Designing a minibinder against molybdopterin-guanine dinucleotide biosynthesis protein B

The target is molybdopterin-guanine dinucleotide biosynthesis protein B from a candidate division KSB3 bacterium.

Target sequence: MTQHPLPPLITIVGKSGSGKTTLLEKLISEFKHRGYRVGTIKHHLHDFEIDREGKDSWRHARAGADTVVIATPEKLAMIKKTGTDTPVDELRDRMFYDVDIVLAEGYKTADRQWKVEVFRASVHDRPLFRDVPTLLATVTDTDVDTGAPCFEMDDILPLADYLEQICLETKLNSE

Starting binder: MKIIELEEVARAGELREALARIPGFEDPWLLVARRRSERRGKVPIVPSREDAEEYIRENASEDLEVKAHRIR

Co-folded model of the target and the binder:
Amino acid sequence: MTQHPLPPLITIVGKSGSGKTTLLEKLISEFKHRGYRVGTIKHHLHDFEIDREGKDSWRHARAGADTVVIATPEKLAMIKKTGTDTPVDELRDRMFYDVDIVLAEGYKTADRQWKVEVFRASVHDRPLFRDVPTLLATVTDTDVDTGAPCFEMDDILPLADYLEQICLETKLNSE
Amino acid sequence: MKIIELEEVARAGELREALARIPGFEDPWLLVARRRSERRGKVPIVPSREDAEEYIRENASEDLEVKAHRIR
């Protein structure tokens, strides 16, 4: 019998064009550099064709397959019909057994999830979240009060230190 | 100066509540102090902007970078 702690899940939220993807890329790179295994989820509000039209796997789906797996010696992809917008915590629970942290771009309506908001004053008048217990941090280019620590857009290291301390256990805490 | 280490006070989602119970932390600042030779920084919290500036003045060096982050 083993304990199977779920990896922490943090959503990266903000208005379109605020820099969510750029921040996420920086966090992935930094956590990988620190030795963590990182999973990601990208939330799309509208359905679209994931597979490439005309490929054999695409044809399997067109013929009615409910779940299609594409497997290579090094990689695995799954396209699964779900009929619903799967909750982000359910995706983390079911799919991310081999990572130390899950970072999800989007899911701003997932009220219970820990979140980091990216806010640029040039994109929107005010942040989406203020004084919300699940708001861990605001990443921003301006002076704003959100009730959470604010970090600069261009320096990932302080944010990574903060998130590591509050969400992740370090194996080197002999100090 | 009153200094609280993040790891002593809060887990995710608890920081605001923990600070609210501590007199004097009405304008708290989170500092990240990282030695160039180390992967991880320390995250002290101080009660004011003035305390953050003093912490930087007293502790920052060529080997230790300190940056201050406003919580509010």
């Amino acid at each position: 019998m083993t304990q199977h702690p779920l990896p922490p899940l943090i959503t990266i939220v903000g208005k379109s064009g605020s820099g969510k993807t750029t921040l996420l890329e920086k966090l992935i790179s930094e956590f990988k550099h620190r030795g963590y295994r990182v999973g990601t989820i990208k939330h799309h509000l509208h359905d679209f064709e994931i597979d490439r039209e005309g490929k054999d796997s695409w044809r399997h789906a067109r013929a009615g397959a409910d779940t299609v797996v594409i497997a290579t010696p090094e990689k695995l992809a799954m396209i699964k019909k779900t009929g619903t917008d799967t909750p982000v915590d359910e995706l983390r629970d079911r799919m991310f057994y081999d990572v130390d942290i899950v970072l999800a771009e989007g899911y701003k309506t997932a009220d219970r999830q820990w979140k980091v908001e990216v806010f640029r004053a040039s994109v929107h008048d005010r942040p989406l979240f203020r004084d919300v217990p699940t708001l861990l941090a605001t990443v921003t280019d301006t002076d704003v009060d959100t009730g959470a620590p604010c970090f600069e857009m261009d320096d990932i290291l302080p944010l990574a230190d903060y998130l590591e301390q509050i969400c992740l256990e370090t194996k080197l805490n002999s100090e | 100066m009153k200094i609280i280490e993040l790891e002593e006070v809060a887990r995710a989602g608890e920081l605001r509540e923990a600070l609210a119970r501590i007199p004097g932390f009405e304008d708290p600042w989170l500092l990240v102090a990282r030695r160039r030779s180390e992967r991880r920084g320390k995250v002290p919290i101080v009660p004011s902007r003035e305390d953050a500036e003093e912490y930087i003045r007293e502790n920052a060096s060529e080997d230790l970078e300190v940056k201050a982050h406003r919580i509010r």

All structures and changes in binding here come from a computed assessment of each variant's interface, not from measurement.

1. Q: The starting binder is our first template, the best design so far. What do G13->N in a loop and L15->S in helix 1 do to it?

A: The modelled interaction gets weaker, and the binder's placement becomes uncertain. In the template, G13 grazes target P133 and L136, while L15 rests on target P149. Serine probably gives up that hydrophobic contact, but either edit could be responsible.

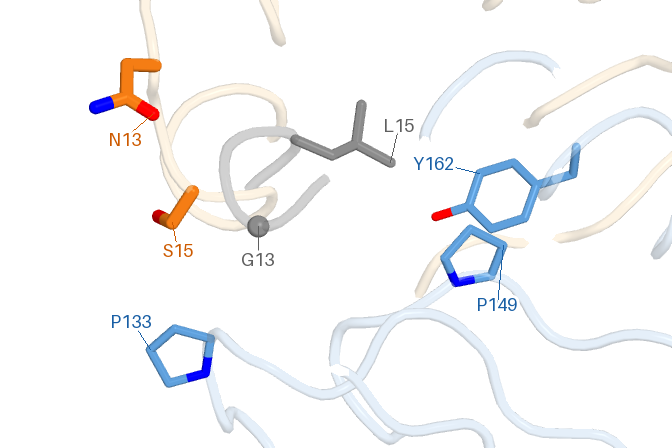
G13->N and L15->S overlaid on the template's pose, with old side chains gray, new ones orange, and target P133, P149 and Y162 blue. Each close-up shows one of several predicted models, with close polar atoms joined by dashes; the text goes by what most predictions agree on, which may be fewer bonds.

2. Q: How does the loop edit R40->L fare?

A: It scores below the template. Binder R40 hydrogen-bonds to target Y36 and forms a salt bridge with target E164. Leucine's side chain can do neither, though this candidate is placed too unreliably to show what happens instead.

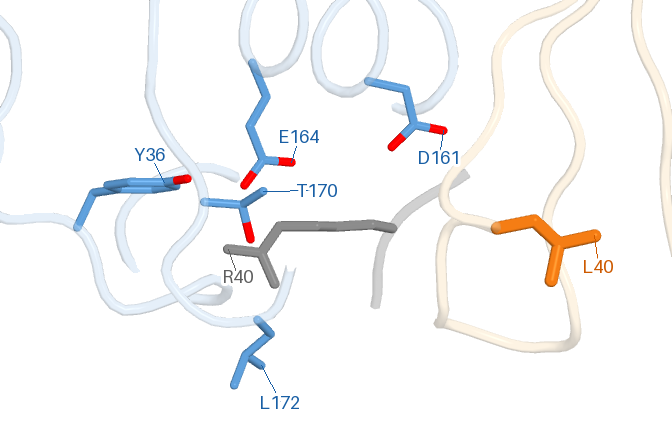
R40->L overlaid on the template's pose, near target Y36, D161 and E164.

3. Q: What about R34->F, in the binder's first strand?

A: The modelled interface deteriorates sharply, leaving no trustworthy arrangement. Although the binder's arginine sits near the target's own positive R34, it pairs with target D161, lies against target L157 and hydrogen-bonds to that residue's backbone. Phenylalanine removes the repulsion, but the polar bonds apparently matter more.

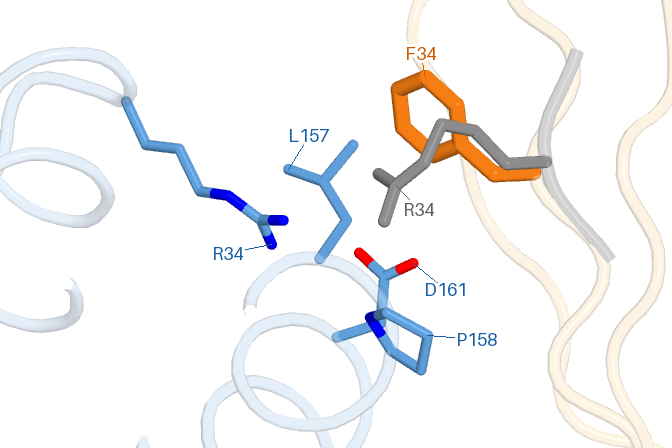
R34->F overlaid on the template's pose, near target R34, L157 and D161.

4. Q: In strand 3, what follows from K67->R?

A: Predicted binding is about the same, so the template keeps lysine. K67 forms a salt bridge with target D155, and arginine reaches target E152 as well. The extra pairing brings no evident gain, perhaps because water competes for these charges.

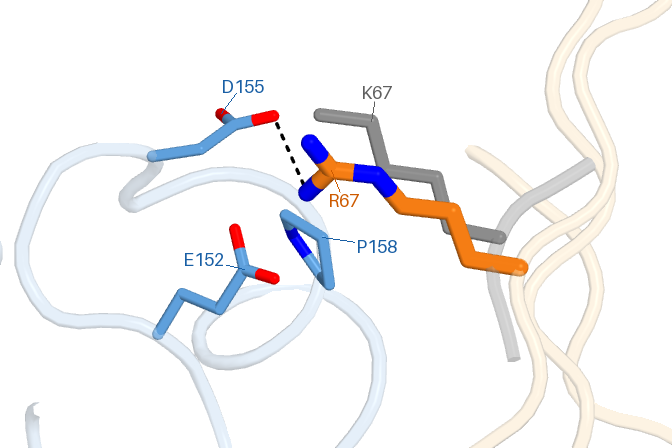
K67->R with target E152, D155 and P158.

5. Q: Back in strand 1, how does R34->N compare?

A: This candidate scores far below the template and cannot be positioned with confidence. Asparagine is polar, but short and neutral. Arginine's reach and its charge pairing with target D161 are plausibly what this site needs.

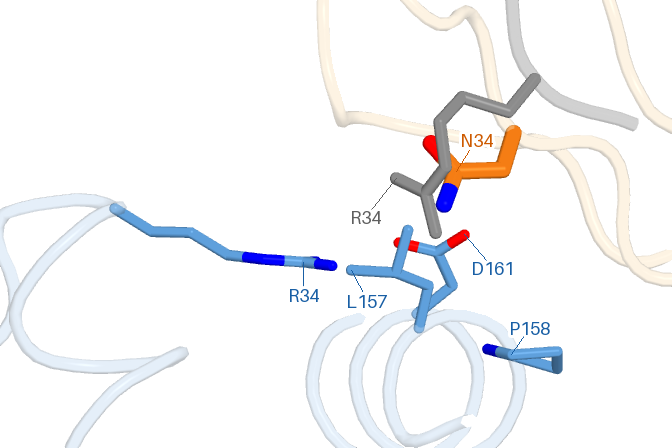
R34->N with target R34, L157 and D161.

6. Q: What happens with R70->Y in strand 3?

A: The modelled interaction holds about steady, and the edit is not kept. Binder R70 has salt bridges to target D143 and D145 and a backbone hydrogen bond to target C150. Tyrosine only brushes target D145, A148, P149 and C150, which suggests those salt bridges are dispensable.

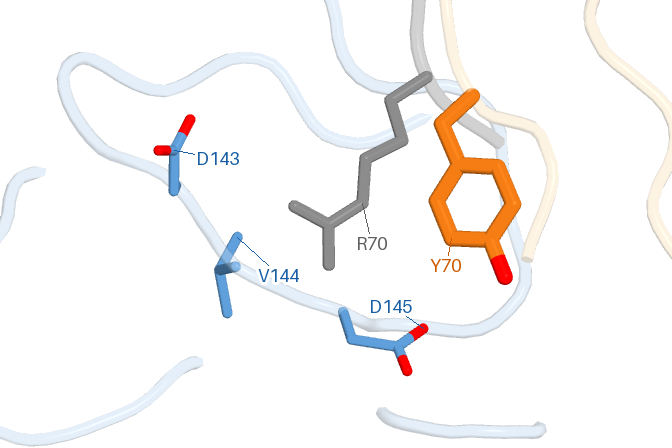
R70->Y with target D143, V144 and D145.

7. Q: How does strand 1 take L30->W?

A: The edit is expected to reduce affinity greatly. Binder L30 nestles against target P149 and Y162. Tryptophan is also hydrophobic but may be too large for that space, although no dependable structure confirms a clash.

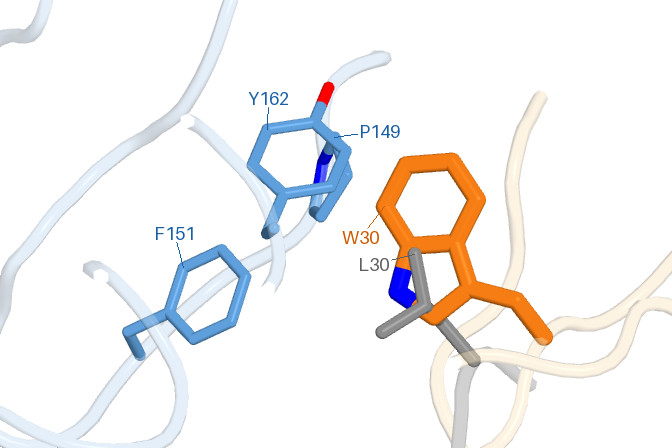
L30->W with target P149, F151 and Y162.

8. Q: Suppose the loop carries R40->A. What then?

A: It scores roughly level with the template, which stays. Arginine's links to target Y36 and E164 disappear, but alanine touches target D161 and bonds to it through its own backbone. Binder G41 loses its hydrogen bonds, while binder R39 now meets target E164. The loop seems to adjust around a small residue, so lost charge alone is unlikely to explain leucine's result.

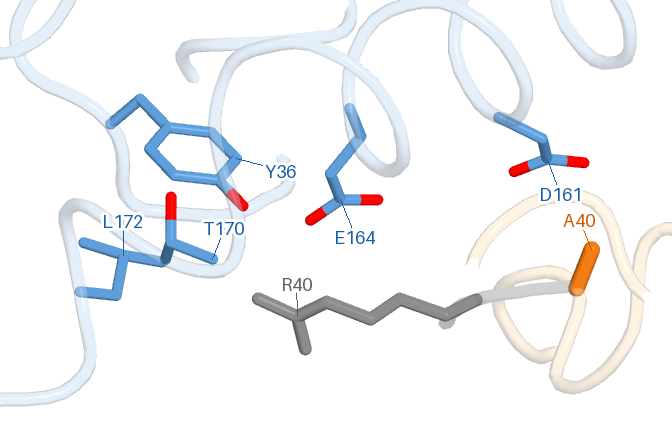
R40->A with target Y36, D161 and E164.

9. Q: What comes of pairing the loop edits E7->Y and R40->L?

A: The modelled interaction gets much weaker, and the docking is doubtful. Binder E7 only skims target Q165, while leucine again forfeits the bonds to target Y36 and E164. The drop exceeds that of R40->L alone, so tyrosine appears to add a cost that the contacts do not explain.

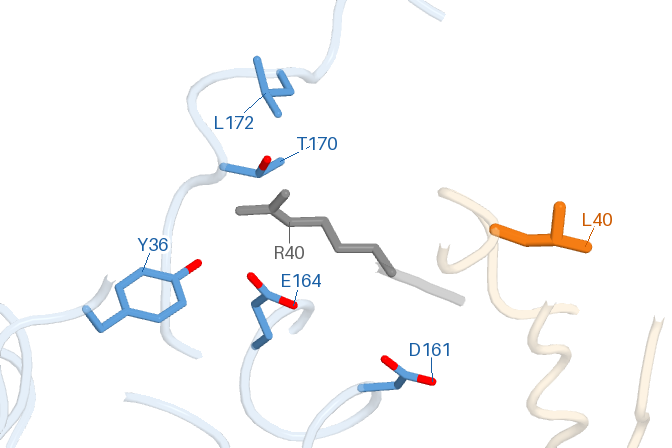
R40->L from this pair, overlaid on the template's pose near target Y36 and E164.

10. Q: Where does another loop edit, R11->F, leave us?

A: It is expected to hurt binding. Binder R11 makes only glancing contact with target I166, and the candidate has no reliable placement. These contacts leave the loss unexplained.

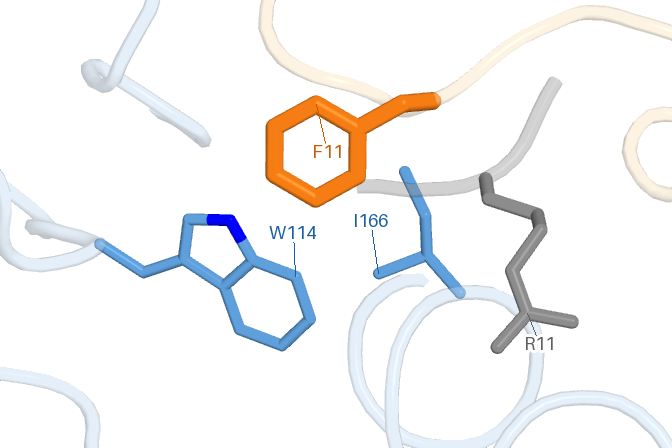
R11->F with target W114 and I166.

11. Q: What if two loop positions become histidine, through G41->H and R72->H?

A: Predicted binding falls steeply, and the bound geometry is unclear. The backbone of binder G41 hydrogen-bonds to target D161 and Q165, and binder R72 pairs with target D131. A side chain at 41 could crowd that close approach, and mostly neutral histidine is a poor partner for aspartate. We cannot separate the two effects.

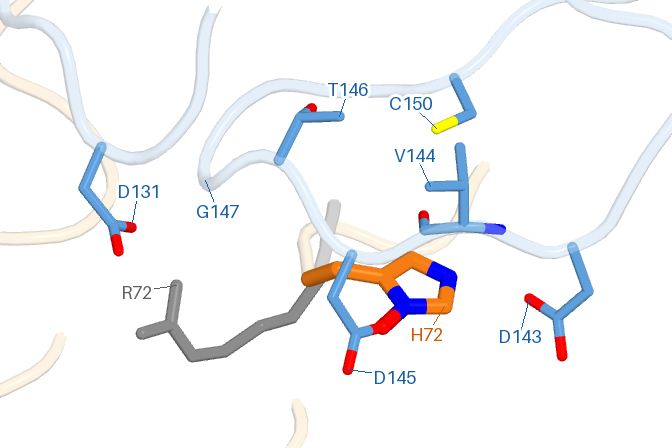
R72->H with target D131, D145 and G147.

12. Q: What is the effect of H69->P in strand 3?

A: The modelled interface deteriorates severely, with no convincing fit. Binder H69 hydrogen-bonds to the backbone of target C150 and sits against target F151 and P158. Proline cannot donate a hydrogen bond and probably distorts the strand too.

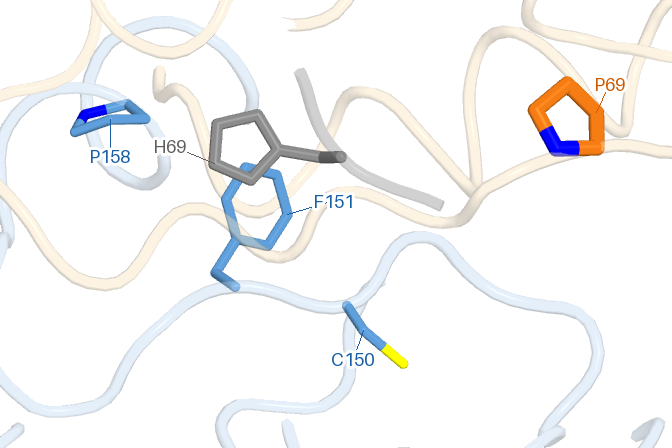
H69->P overlaid on the template's pose, near target C150, F151 and P158.

13. Q: How does the loop respond to R40->F?

A: The candidate scores far below the template, and its position is uncertain. Phenylalanine cannot replace arginine's polar bonds to target Y36 and E164. Since alanine is tolerated and leucine is not, the likely problem is hydrophobic bulk in polar surroundings.

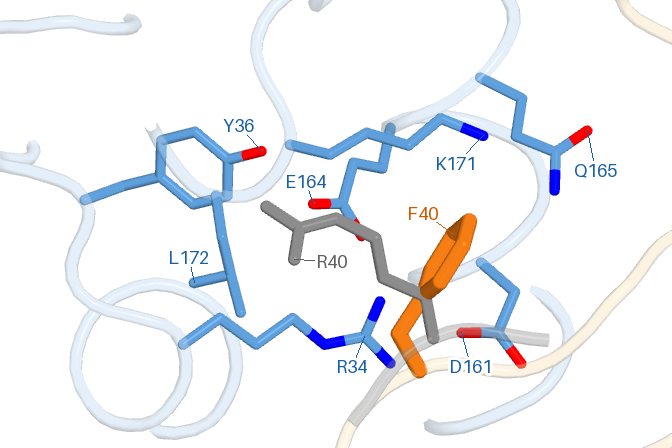
R40->F with target Y36, D161, E164 and Q165.

14. Q: What does the loop's charge reversal E7->R do?

A: The modelled interaction gets stronger, and this candidate becomes the template. Where glutamate hardly reaches target Q165, arginine lies against it and hydrogen-bonds to target T170 and the backbone of target L168. A longer side chain that donates hydrogen bonds seems to suit this spot, even though binder G41 loses its bond to Q165.

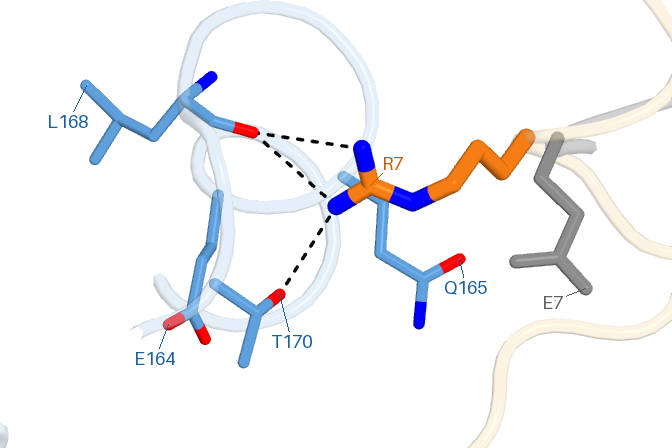
E7->R with target Q165, L168 and T170.

15. Q: How do the loop edits E5->P and A12->R fare together?

A: They are expected to enhance affinity, and both join the template. Binder position 5 has no consistent target contact before or after. A12 touches target W114, L136 and I166 and shares a backbone bond with I166, whereas R12 holds no stable contact here. Nearby, binder L6 meets target Q165, binder A10 meets target I166, and binder R7 trades target T170 for a salt bridge with target E169. The gain may come from a reshaped loop, but neither edit can claim it alone.

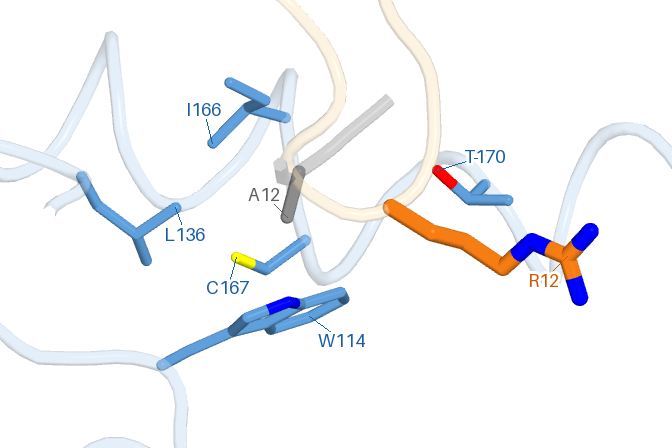
A12->R with target W114, L136 and I166.

16. Q: What about V43->Y in strand 2, with R72->N at the binder's end?

A: The pair is expected to hurt considerably. Valine sits against target D161 and Q165; tyrosine hydrogen-bonds to D161, while binder R34 loses its bonds to target D161 and L157 and turns to target D155. At binder position 72, asparagine keeps the backbone bond to target G147 but loses the one to T146 and the salt bridge to D145. Displacing binder R34 would fit the earlier losses there, though neither edit is tested alone.

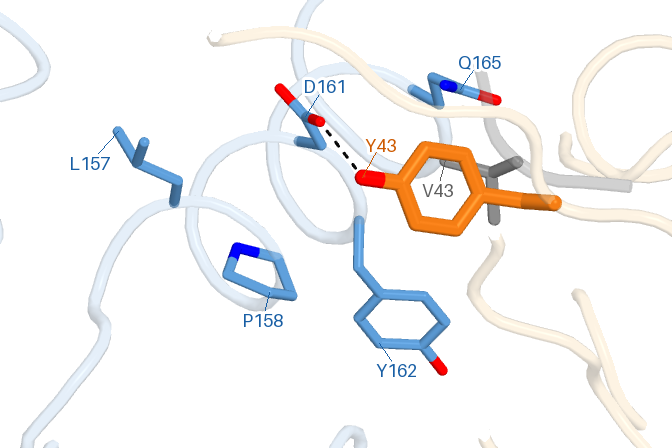
V43->Y with target L157, D161 and Q165.

17. Q: How does R34->Y in strand 1 compare with the template?

A: It scores far lower, without a credible bound arrangement. Tyrosine can donate a hydrogen bond but cannot replace the salt bridge to target D161. As with phenylalanine and asparagine, the missing charge is a likely cause.

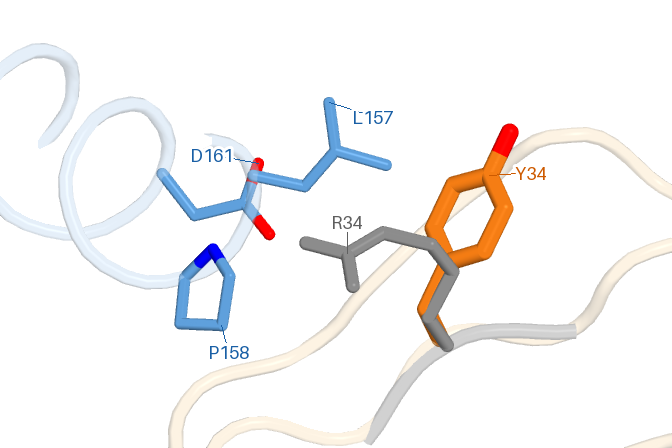
R34->Y overlaid on the template's pose, near target L157, P158 and D161.

18. Q: What follows from P44->I in strand 2?

A: The modelled interface improves, and the edit is kept. Neither residue contacts the target consistently, but new packing appears between binder L30 and target F151, binder H69 and target P158, and binder R72 and target D145. Isoleucine suits a strand better than proline, so it may help indirectly by settling the binder's sheet.

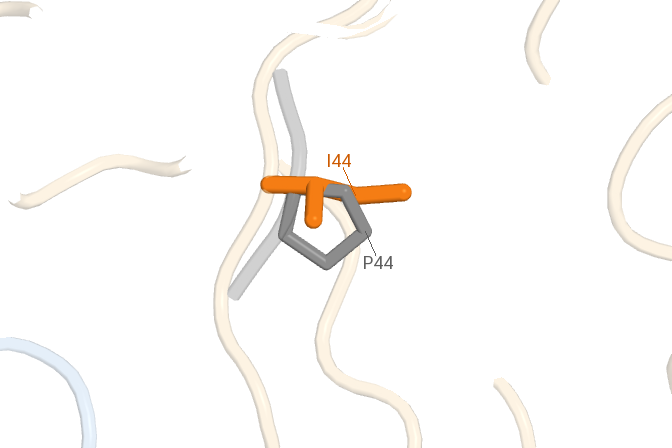
P44->I, with no target residue close enough to be drawn.

The best design carries E5->P, E7->R, A12->R and P44->I. It scores far above the start, with a confidently predicted interface.

Final binder: MKIIPLREVARRGELREALARIPGFEDPWLLVARRRSERRGKVIIVPSREDAEEYIRENASEDLEVKAHRIR

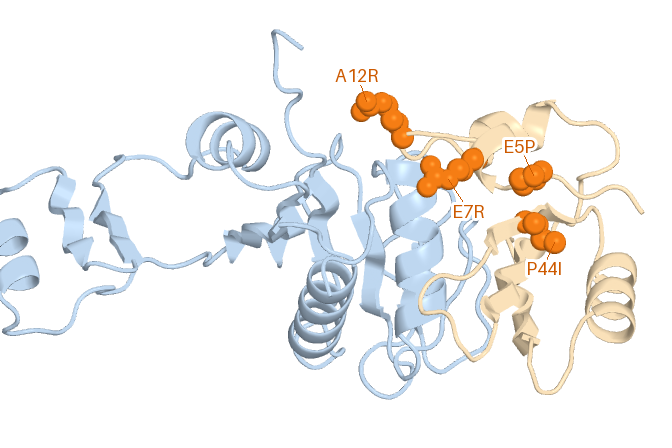
The final complex, with the target pale blue, the binder pale orange and the changed side chains as orange spheres.

So what does this target want? The predictions favor arginine at binder position 34, paired with target D161, beside glycine at 41 and valine at 43, which meet target D161 and Q165. They favor moderately sized hydrophobic residues, binder L15 and L30, against target P149 and Y162, and binder H69 bonded to the backbone of target C150. The evidence for positions 15, 41 and 43 comes only from paired edits.

Around that core, the predictions favor arginine at binder position 7 near target Q165, isoleucine at 44, and P5 with R12, which in the final model rests on target W114 and shares a backbone bond with target I166. Binder positions 67 and 70 allow some change, and 40 accepts arginine or alanine. The edits to avoid are those predicted to weaken binding: neutral replacements at 34, bulky hydrophobic residues at 40, tryptophan at 30, phenylalanine at 11 and proline at 69.